The binder covers a mostly helical face of the GAF domain of the Nif-specific regulatory protein from Sinorhizobium fredii. Leucine, valine, methionine and phenylalanine side chains make this surface oily, with charged residues around its edges.

Target sequence: SLEIKLANVINTLPALLPMRRGAIVVVGAEGEPETTATFGVEPPSSGARHIAAKAAIDRIVAKGAPLVVPDTCKSELFQDELQSIVSGTGQVTFIGVPMKADQETLGTLWIDRAKDGAATRTQFEEEVRFLSMVANLAARAV

Starting binder, a 65-residue minibinder: MTSEERVLREFVEMWEEQKRKYVRVRREVERARREGEKPSEELLGENEFLRKMVPVMGKIKPMFT

Predicted structure:
Amino acid sequence: SLEIKLANVINTLPALLPMRRGAIVVVGAEGEPETTATFGVEPPSSGARHIAAKAAIDRIVAKGAPLVVPDTCKSELFQDELQSIVSGTGQVTFIGVPMKADQETLGTLWIDRAKDGAATRTQFEEEVRFLSMVANLAARAV
Amino acid sequence: MTSEERVLREFVEMWEEQKRKYVRVRREVERARREGEKPSEELLGENEFLRKMVPVMGKIKPMFT
Repeated sequence: SLEIKLANVINTLPALLPMRRGAIVVVGAEGEPETTATFGVEPPSSGARHIAAKAAIDRIVAKGAPLVVPDTCKSELFQDELQSIVSGTGQVTFIGVPMKADQETLGTLWIDRAKDGAATRTQFEEEVRFLSMVANLAARAV
Repeated sequence: MTSEERVLREFVEMWEEQKRKYVRVRREVERARREGEKPSEELLGENEFLRKMVPVMGKIKPMFT
């Protein structure tokens, strides 16, 4: 099923990338995001509709473009998220990419992790390229 | 060819490109070590990333076939 495929995808990524959290979020016909697969993300409480990294997801969908935030503490997109981060032991890096089919963004694939002070722009570009390819393959399954 | 077949084909083509890149990068690391040189940190990082990425792509492909 689609949900199983997306779960397999998101759970394979930690073998390549340092990841604390990740998710695949599909956008419905009326623009509503729905988390379809996660790694390391706490499930919402009963009746709650929390979506981690919501502002970043909205930005990616609106622009149809990847978003790399090396330090979420320095980004306006994450100001509301800072209070919900459990055991924030340091700076966090966010990487998100659109899931595109043809000319339409159907959702987002994103990950985060502890900031690595040695990370380079080339490293981020390679990770974005890989994640975008995976996301576009997943978009065709949606 | 369907759009699903086209996207899967593009994934496979990228996977093959990464395999070729890995061969080139690995050979350069091996050459430097054989000649008593220290490979750059950037080259070593790229080698390690490609070493992991190629098998991961191999695990992902059958999820969509």

The binder lays two helices across this face. The first runs along target Met133, Leu137 and Arg140, while the second covers target Val9, Leu16 and Phe130. All structures and effects here are computed, and none has been confirmed by experiment.

Trial 1 puts isoleucine in place of Met63 and leucine in place of Phe64, at the end of the binder's second helix. Met63 touches target Asn8 and Val9, and Phe64 touches target Lys5, Val9, Leu137, Ala138 and Ala141. With these mutations, the binder is predicted to bind more avidly, so this becomes the current lead and both carry forward. Ile63 adds target Lys5, Leu64 keeps only Val9, Leu137 and Ala138, and binder Phe11 now reaches target Val134. Compact aliphatic side chains may let the helices settle better, though neither mutation can take the credit alone.

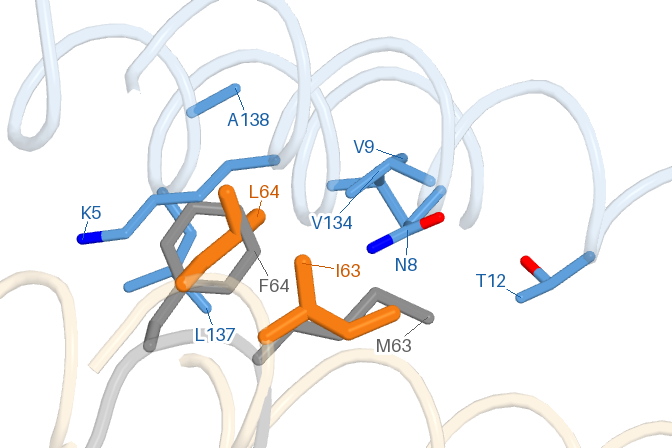
Ile63 and Leu64 near target Lys5, Asn8, Val9, Leu137 and Ala138, with old side chains gray, new ones orange and target residues blue. Each close-up shows one of several predicted models, with close polar atoms joined by dashes; the text follows the consensus of the predictions, so the two can differ.

Trial 2 tries methionine in place of binder Glu10, which rests on target Met133, and glutamine in place of binder Glu17, which forms a salt bridge with target Arg129. The pair is a large predicted loss for binding. No reliable pose emerges, but I suspect the missing charge, since glutamine cannot form that salt bridge.

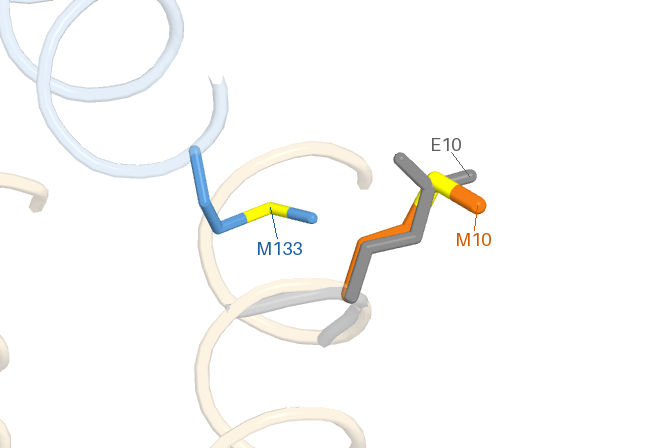
Methionine in place of Glu10 beside target Met133, overlaid on the current lead's pose.

Trial 3 brings tryptophan in place of Phe11 and asparagine in place of Met14 on the binder's first helix. Phe11 sits against target Met133, Val134 and Leu137, and Met14 against Arg129, Phe130 and Met133. I'd call this neutral for predicted binding, and the current lead stays. Trp11 keeps all three partners, whereas Asn14 holds only Met133. The patch apparently accommodates a larger ring, although a gain at one position could be masking a loss at the other.

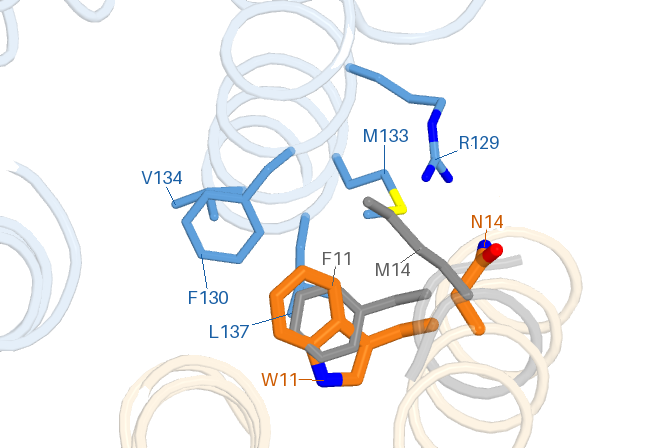
Trp11 and Asn14 with target Arg129, Phe130, Met133, Val134 and Leu137.

Trial 4 has aspartate in place of binder Glu17, the partner of target Arg129, and valine in place of binder Ile60, which touches target Val134. The modelled binder may well bind far less avidly, and its placement is uncertain. Both mutations keep the chemistry but remove a carbon, so the side chains may simply fall short of their partners.

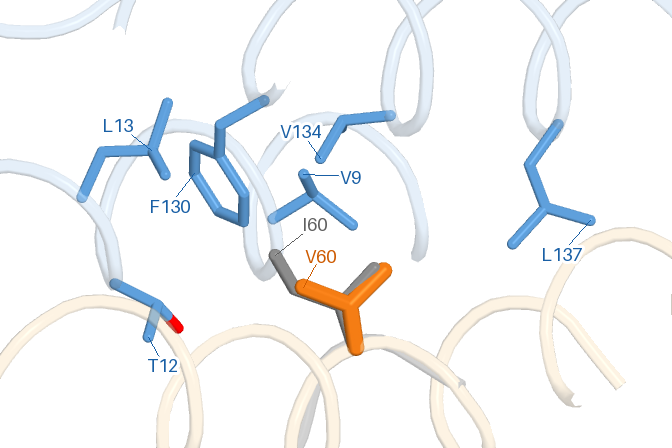
Valine in place of Ile60 among target Val9, Thr12, Leu13, Phe130 and Val134.

Trial 5 uses valine in place of binder Met14, which lies over target Arg129, Phe130 and Met133, and isoleucine in place of binder Val56, which touches target Leu16. This is a heavy loss for computed binding. Ile56 adds target Ala15, but Val14 retains only Met133, and binder Glu17 loses its salt bridge. Asn14 gave up the same contacts without a net penalty, so the broken bridge, or valine's poor fit in a helix, seems a likelier cause.

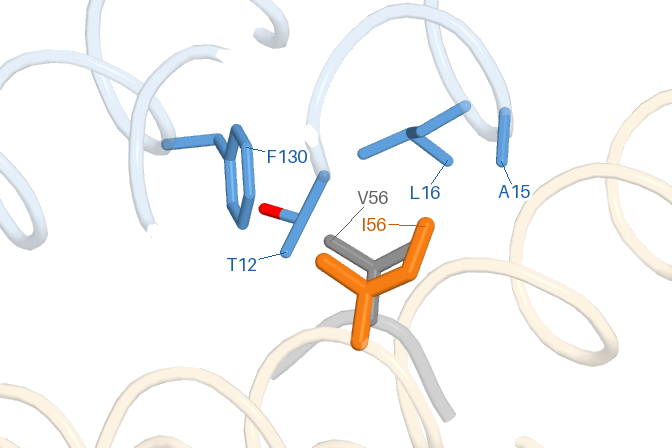
Isoleucine in place of Val56 near target Thr12, Ala15, Leu16 and Phe130.

Trial 6 places aspartate in place of binder Glu4, which leans on target Arg140, and valine in place of binder Leu64, which meets target Val9, Leu137 and Ala138. I'd call it a big loser for predicted binding, with no dependable pose. Valine may be too short to span the two target helices, though the shorter acid could also contribute.

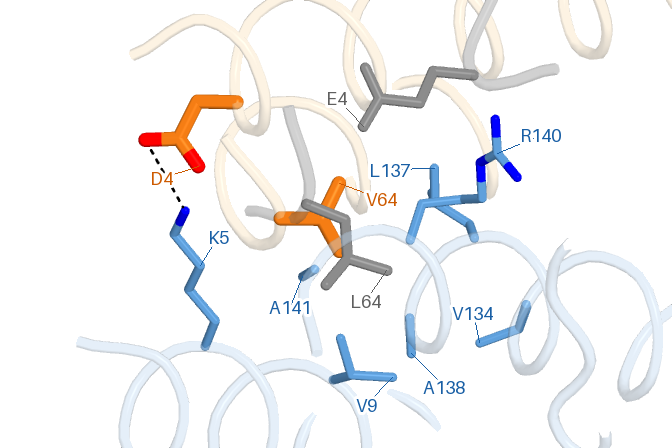
Val64 and Asp4 with target Val9, Leu137, Ala138 and Arg140.

Trial 7 tests phenylalanine in place of binder Val7 and isoleucine in place of binder Met53. Val7 fits against target Asn136, Leu137 and Arg140, and Met53 against Leu16 and Phe130. With these, the binder is expected to bind much less avidly, and it finds no convincing position. A ring may crowd the space valine fills, and branched isoleucine may lack methionine's flexible reach.

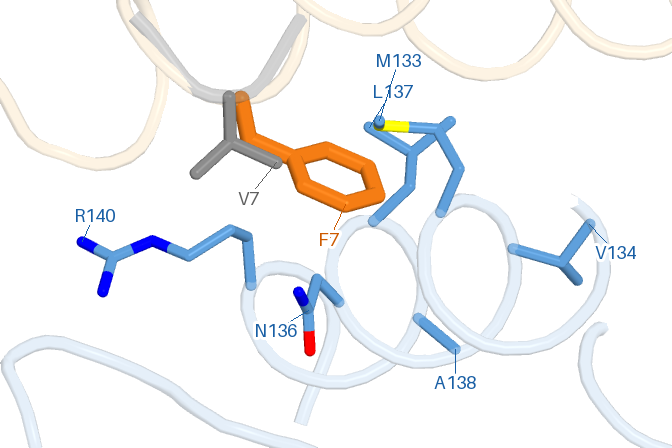
Phenylalanine in place of Val7 near target Asn136, Leu137 and Arg140, overlaid on the current lead's pose.

Trial 8 puts valine in place of binder Phe11, over target Met133, Val134 and Leu137, and tryptophan in place of binder Glu17, opposite target Arg129. The combination is a steep loss for predicted binding and leaves the pose unresolved. Presumably valine covers too little of the oily patch, tryptophan cannot stand in for the charge pair, or both.

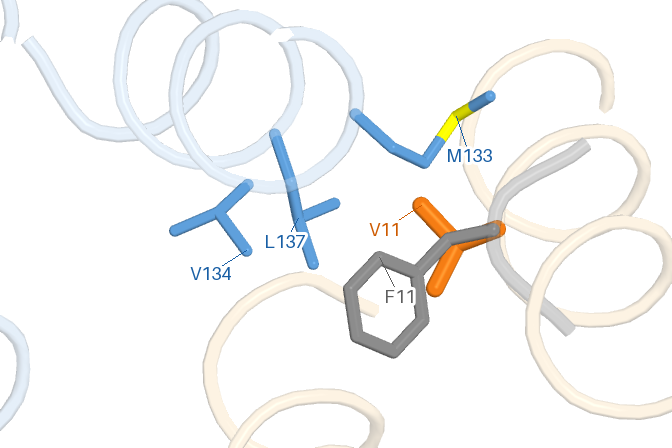
Valine in place of Phe11 by target Met133, Val134 and Leu137, overlaid on the current lead's pose.

Trial 9 tries alanine in place of binder Lys21, which pairs with target Glu126, and leucine in place of binder Lys52, which grazes target Ala15 and Leu16. I'd call this a major loser for modelled binding, with no trustworthy pose. Removing the salt bridge is a plausible cause, especially as it leaves binder Glu46 near Glu126 with less positive charge to offset the repulsion.

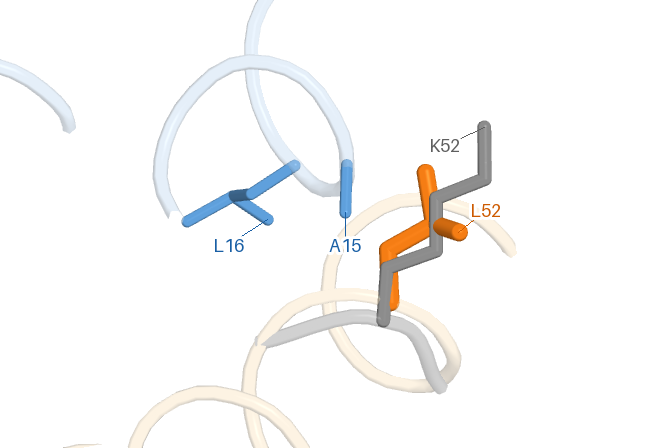
Leucine in place of Lys52 beside target Ala15 and Leu16, overlaid on the current lead's pose.

Trial 10 has phenylalanine in place of binder Met53, which touches target Leu16 and Phe130, and glutamine in place of binder Ile63, which touches target Lys5, Asn8 and Val9. The binder may well bind less avidly, according to the prediction. The pose shifts: Phe53 leaves Leu16 and meets target Leu17, Glu126, Glu127 and Phe130, while Gln63 trades Lys5 for Thr12. Binder Ser3 also loses its hydrogen bonds to target Asp102 and Arg140. The rigid ring may not fit the original arrangement, and a polar amide is probably a poorer cover for Val9.

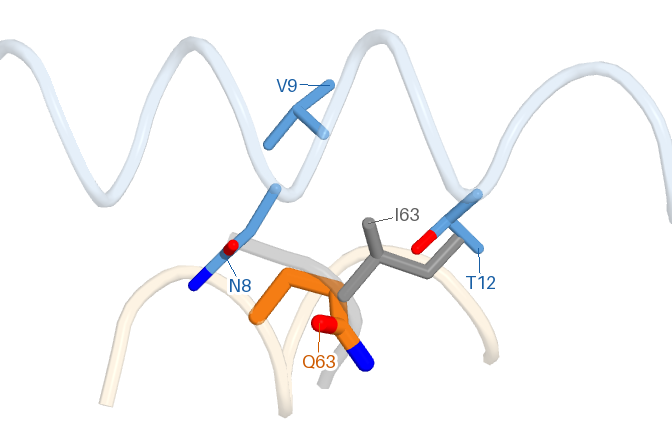
Glutamine in place of Ile63 near target Asn8, Val9 and Thr12, with the old binder overlaid on the new pose.

Trial 11 brings arginine in place of binder Glu17, which pairs with target Arg129, and leucine in place of binder Ile60, which contacts target Val134. This is a severe predicted loss for binding, and no firm pose results. Arginine facing arginine would turn attraction into repulsion, so I can't tell whether leucine's different shape matters too.

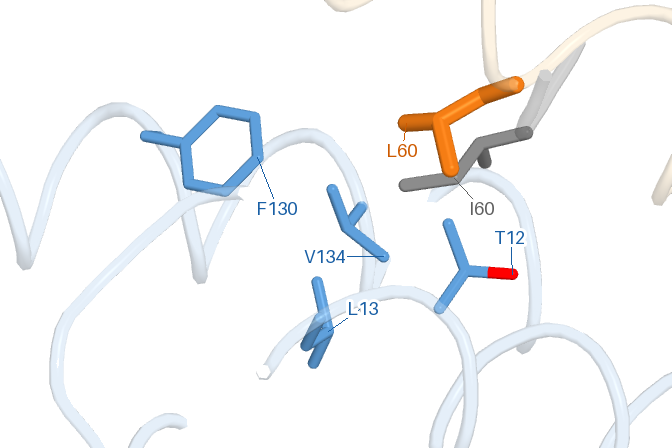
Leucine in place of Ile60 among target Thr12, Leu13, Phe130 and Val134.

Trial 12 uses arginine in place of binder Glu4, next to target Arg140, and isoleucine in place of binder Val7, against target Asn136, Leu137 and Arg140. I'd call the pair a loser for computed binding. Arg4 still touches Arg140 but brings a like charge close to it, and Ile7 loses that contact. Repulsion is a reasonable explanation, perhaps with some crowding at position 7.

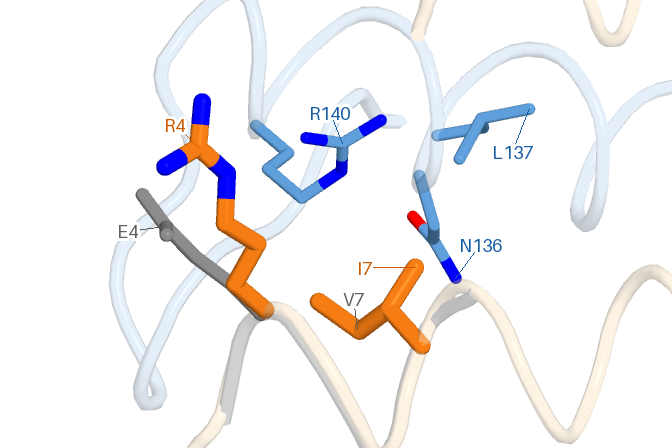
Ile7 and Arg4 with target Asn136, Leu137 and Arg140.

Trial 13 tests aspartate in place of binder Phe11, which covers target Met133, Val134 and Leu137, and phenylalanine in place of binder Met53, which touches target Leu16 and Phe130. With these, the binder is predicted to bind less avidly. It adopts a different pose, where Asp11 has no lasting target contact and Phe53 touches only Phe130. Burying a charge on an oily patch is costly, which may explain the move.

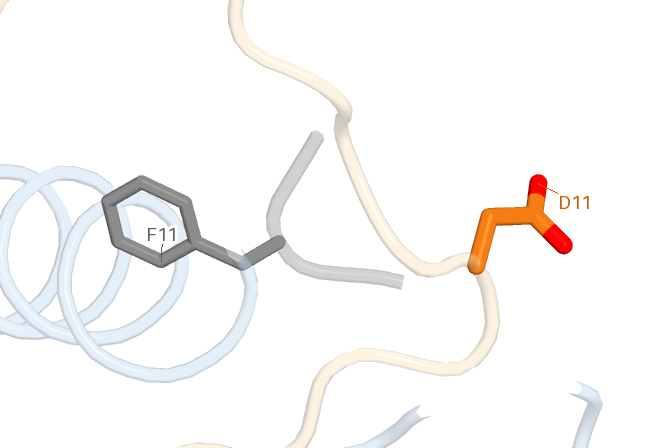
Aspartate in place of Phe11, with the old binder overlaid on the new pose and no target residue close enough to draw.

Trial 14 puts arginine in place of binder Gln18, which just brushes target Arg129, and histidine in place of binder Phe49, which rests on target Leu16 and Leu17. The result is a large loss for expected binding, without a reliable pose. The new arginine may repel Arg129, and the more polar histidine probably suits two leucines less well.

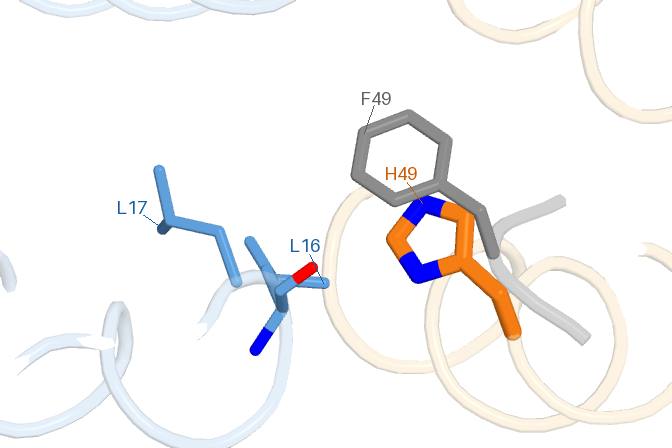
Histidine in place of Phe49 beside target Leu16 and Leu17.

Trial 15 tries arginine in place of binder Lys52, at the edge of target Ala15 and Leu16, and glutamine in place of binder Ile63, against target Lys5, Asn8 and Val9. I'd call this a heavy loser for predicted binding, and the placement is unsettled. Gln63 again appears in a weaker design, which hints at a preference for a nonpolar side chain, while the contacts say little about Arg52.

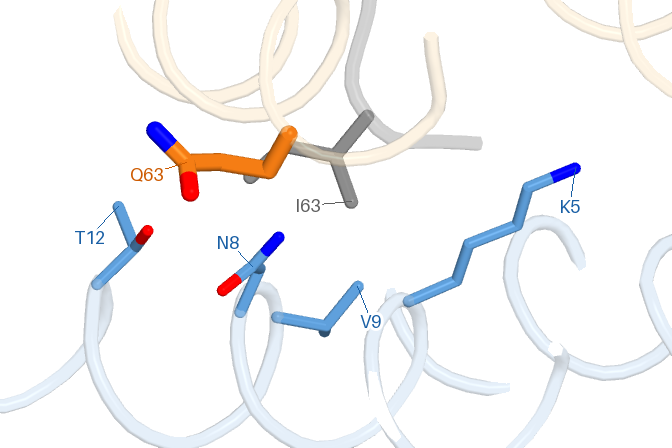
Glutamine in place of Ile63 with target Lys5, Asn8, Val9 and Thr12.

Trial 16 has leucine in place of binder Glu17, the partner of target Arg129, and valine in place of binder Ile63, which touches target Lys5, Asn8 and Val9. The modelled binder may well bind far less avidly, with no credible pose. Leucine removes the salt bridge, which could account for the drop whether or not valine is too small.

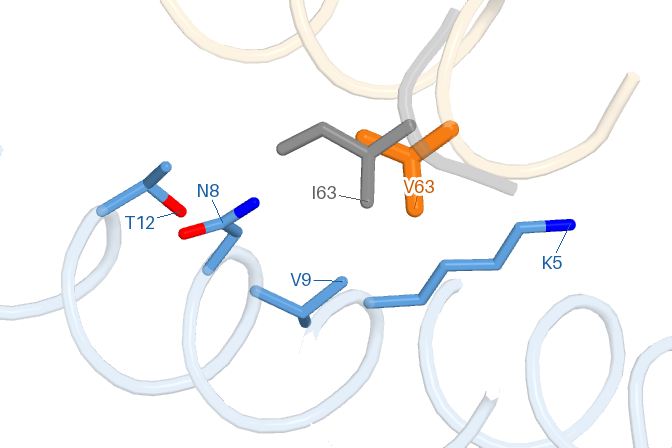
Valine in place of Ile63 near target Lys5, Asn8, Val9 and Thr12, overlaid on the current lead's pose.

Trial 17 brings phenylalanine in place of binder Met14, which lies on target Arg129, Phe130 and Met133, and methionine in place of binder Gln18, which skims Arg129. The pair is a large predicted gain for binding and becomes the current lead. Phe14 keeps the same three partners, and Met18 remains marginal. Binder Val56 moves from target Leu16 to Phe130, and binder Phe49 gains target Glu127. A flat ring plausibly fits this spot more snugly, and methionine favors a helix, but the two mutations are not tested separately.

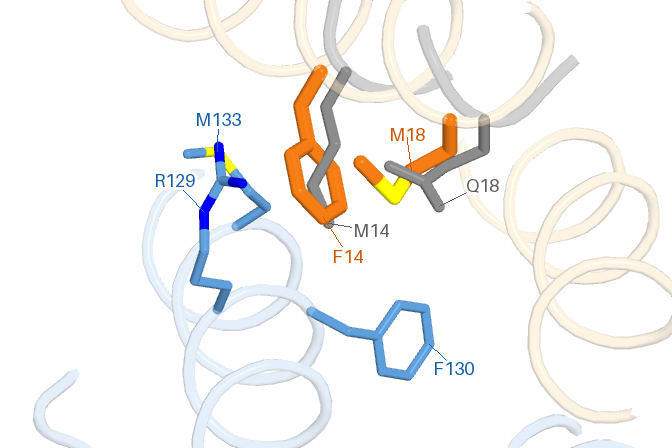
Phe14 and Met18 with target Arg129, Phe130 and Met133.

The best design overall is the one from trial 17, carrying Phe14, Met18, Ile63 and Leu64. Its interface is modelled with confidence, and its predicted binding is far better than that of the starting design.

Final sequence: MTSEERVLREFVEFWEEMKRKYVRVRREVERARREGEKPSEELLGENEFLRKMVPVMGKIKPILT

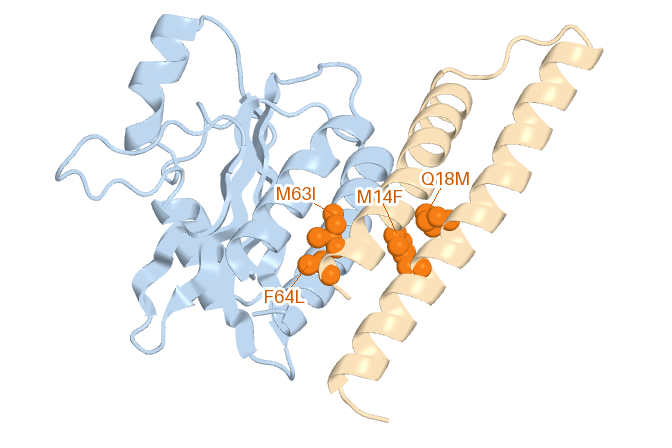
The final complex, with the target pale blue, the binder pale orange and the side chains that differ from the start as orange spheres.

Because every trial pairs two mutations, the preferences at single positions are inferences. The predictions favor a hydrophobic center, with aromatic rings at binder positions 11 and 14 over target Phe130, Met133, Val134 and Leu137. Around it they favor a small valine at binder position 7, Phe49 and flexible Met53 against target Leu16, and Ile60 by target Phe130 and Val134. At the end of the second helix, binder Ile63 and Leu64 suit the area around target Val9.

At the rim, the predictions favor binder Glu17 opposite target Arg129 and binder Lys21 opposite target Glu126. Every design that replaces Glu17 fares far worse, even with aspartate. The final design also pairs binder Arg6 with target Asp102. Avoid positive charges facing target Arg129 or Arg140, polar residues at binder positions 11, 49 and 63, extra bulk at 7, and shorter side chains at 60, 63 and 64.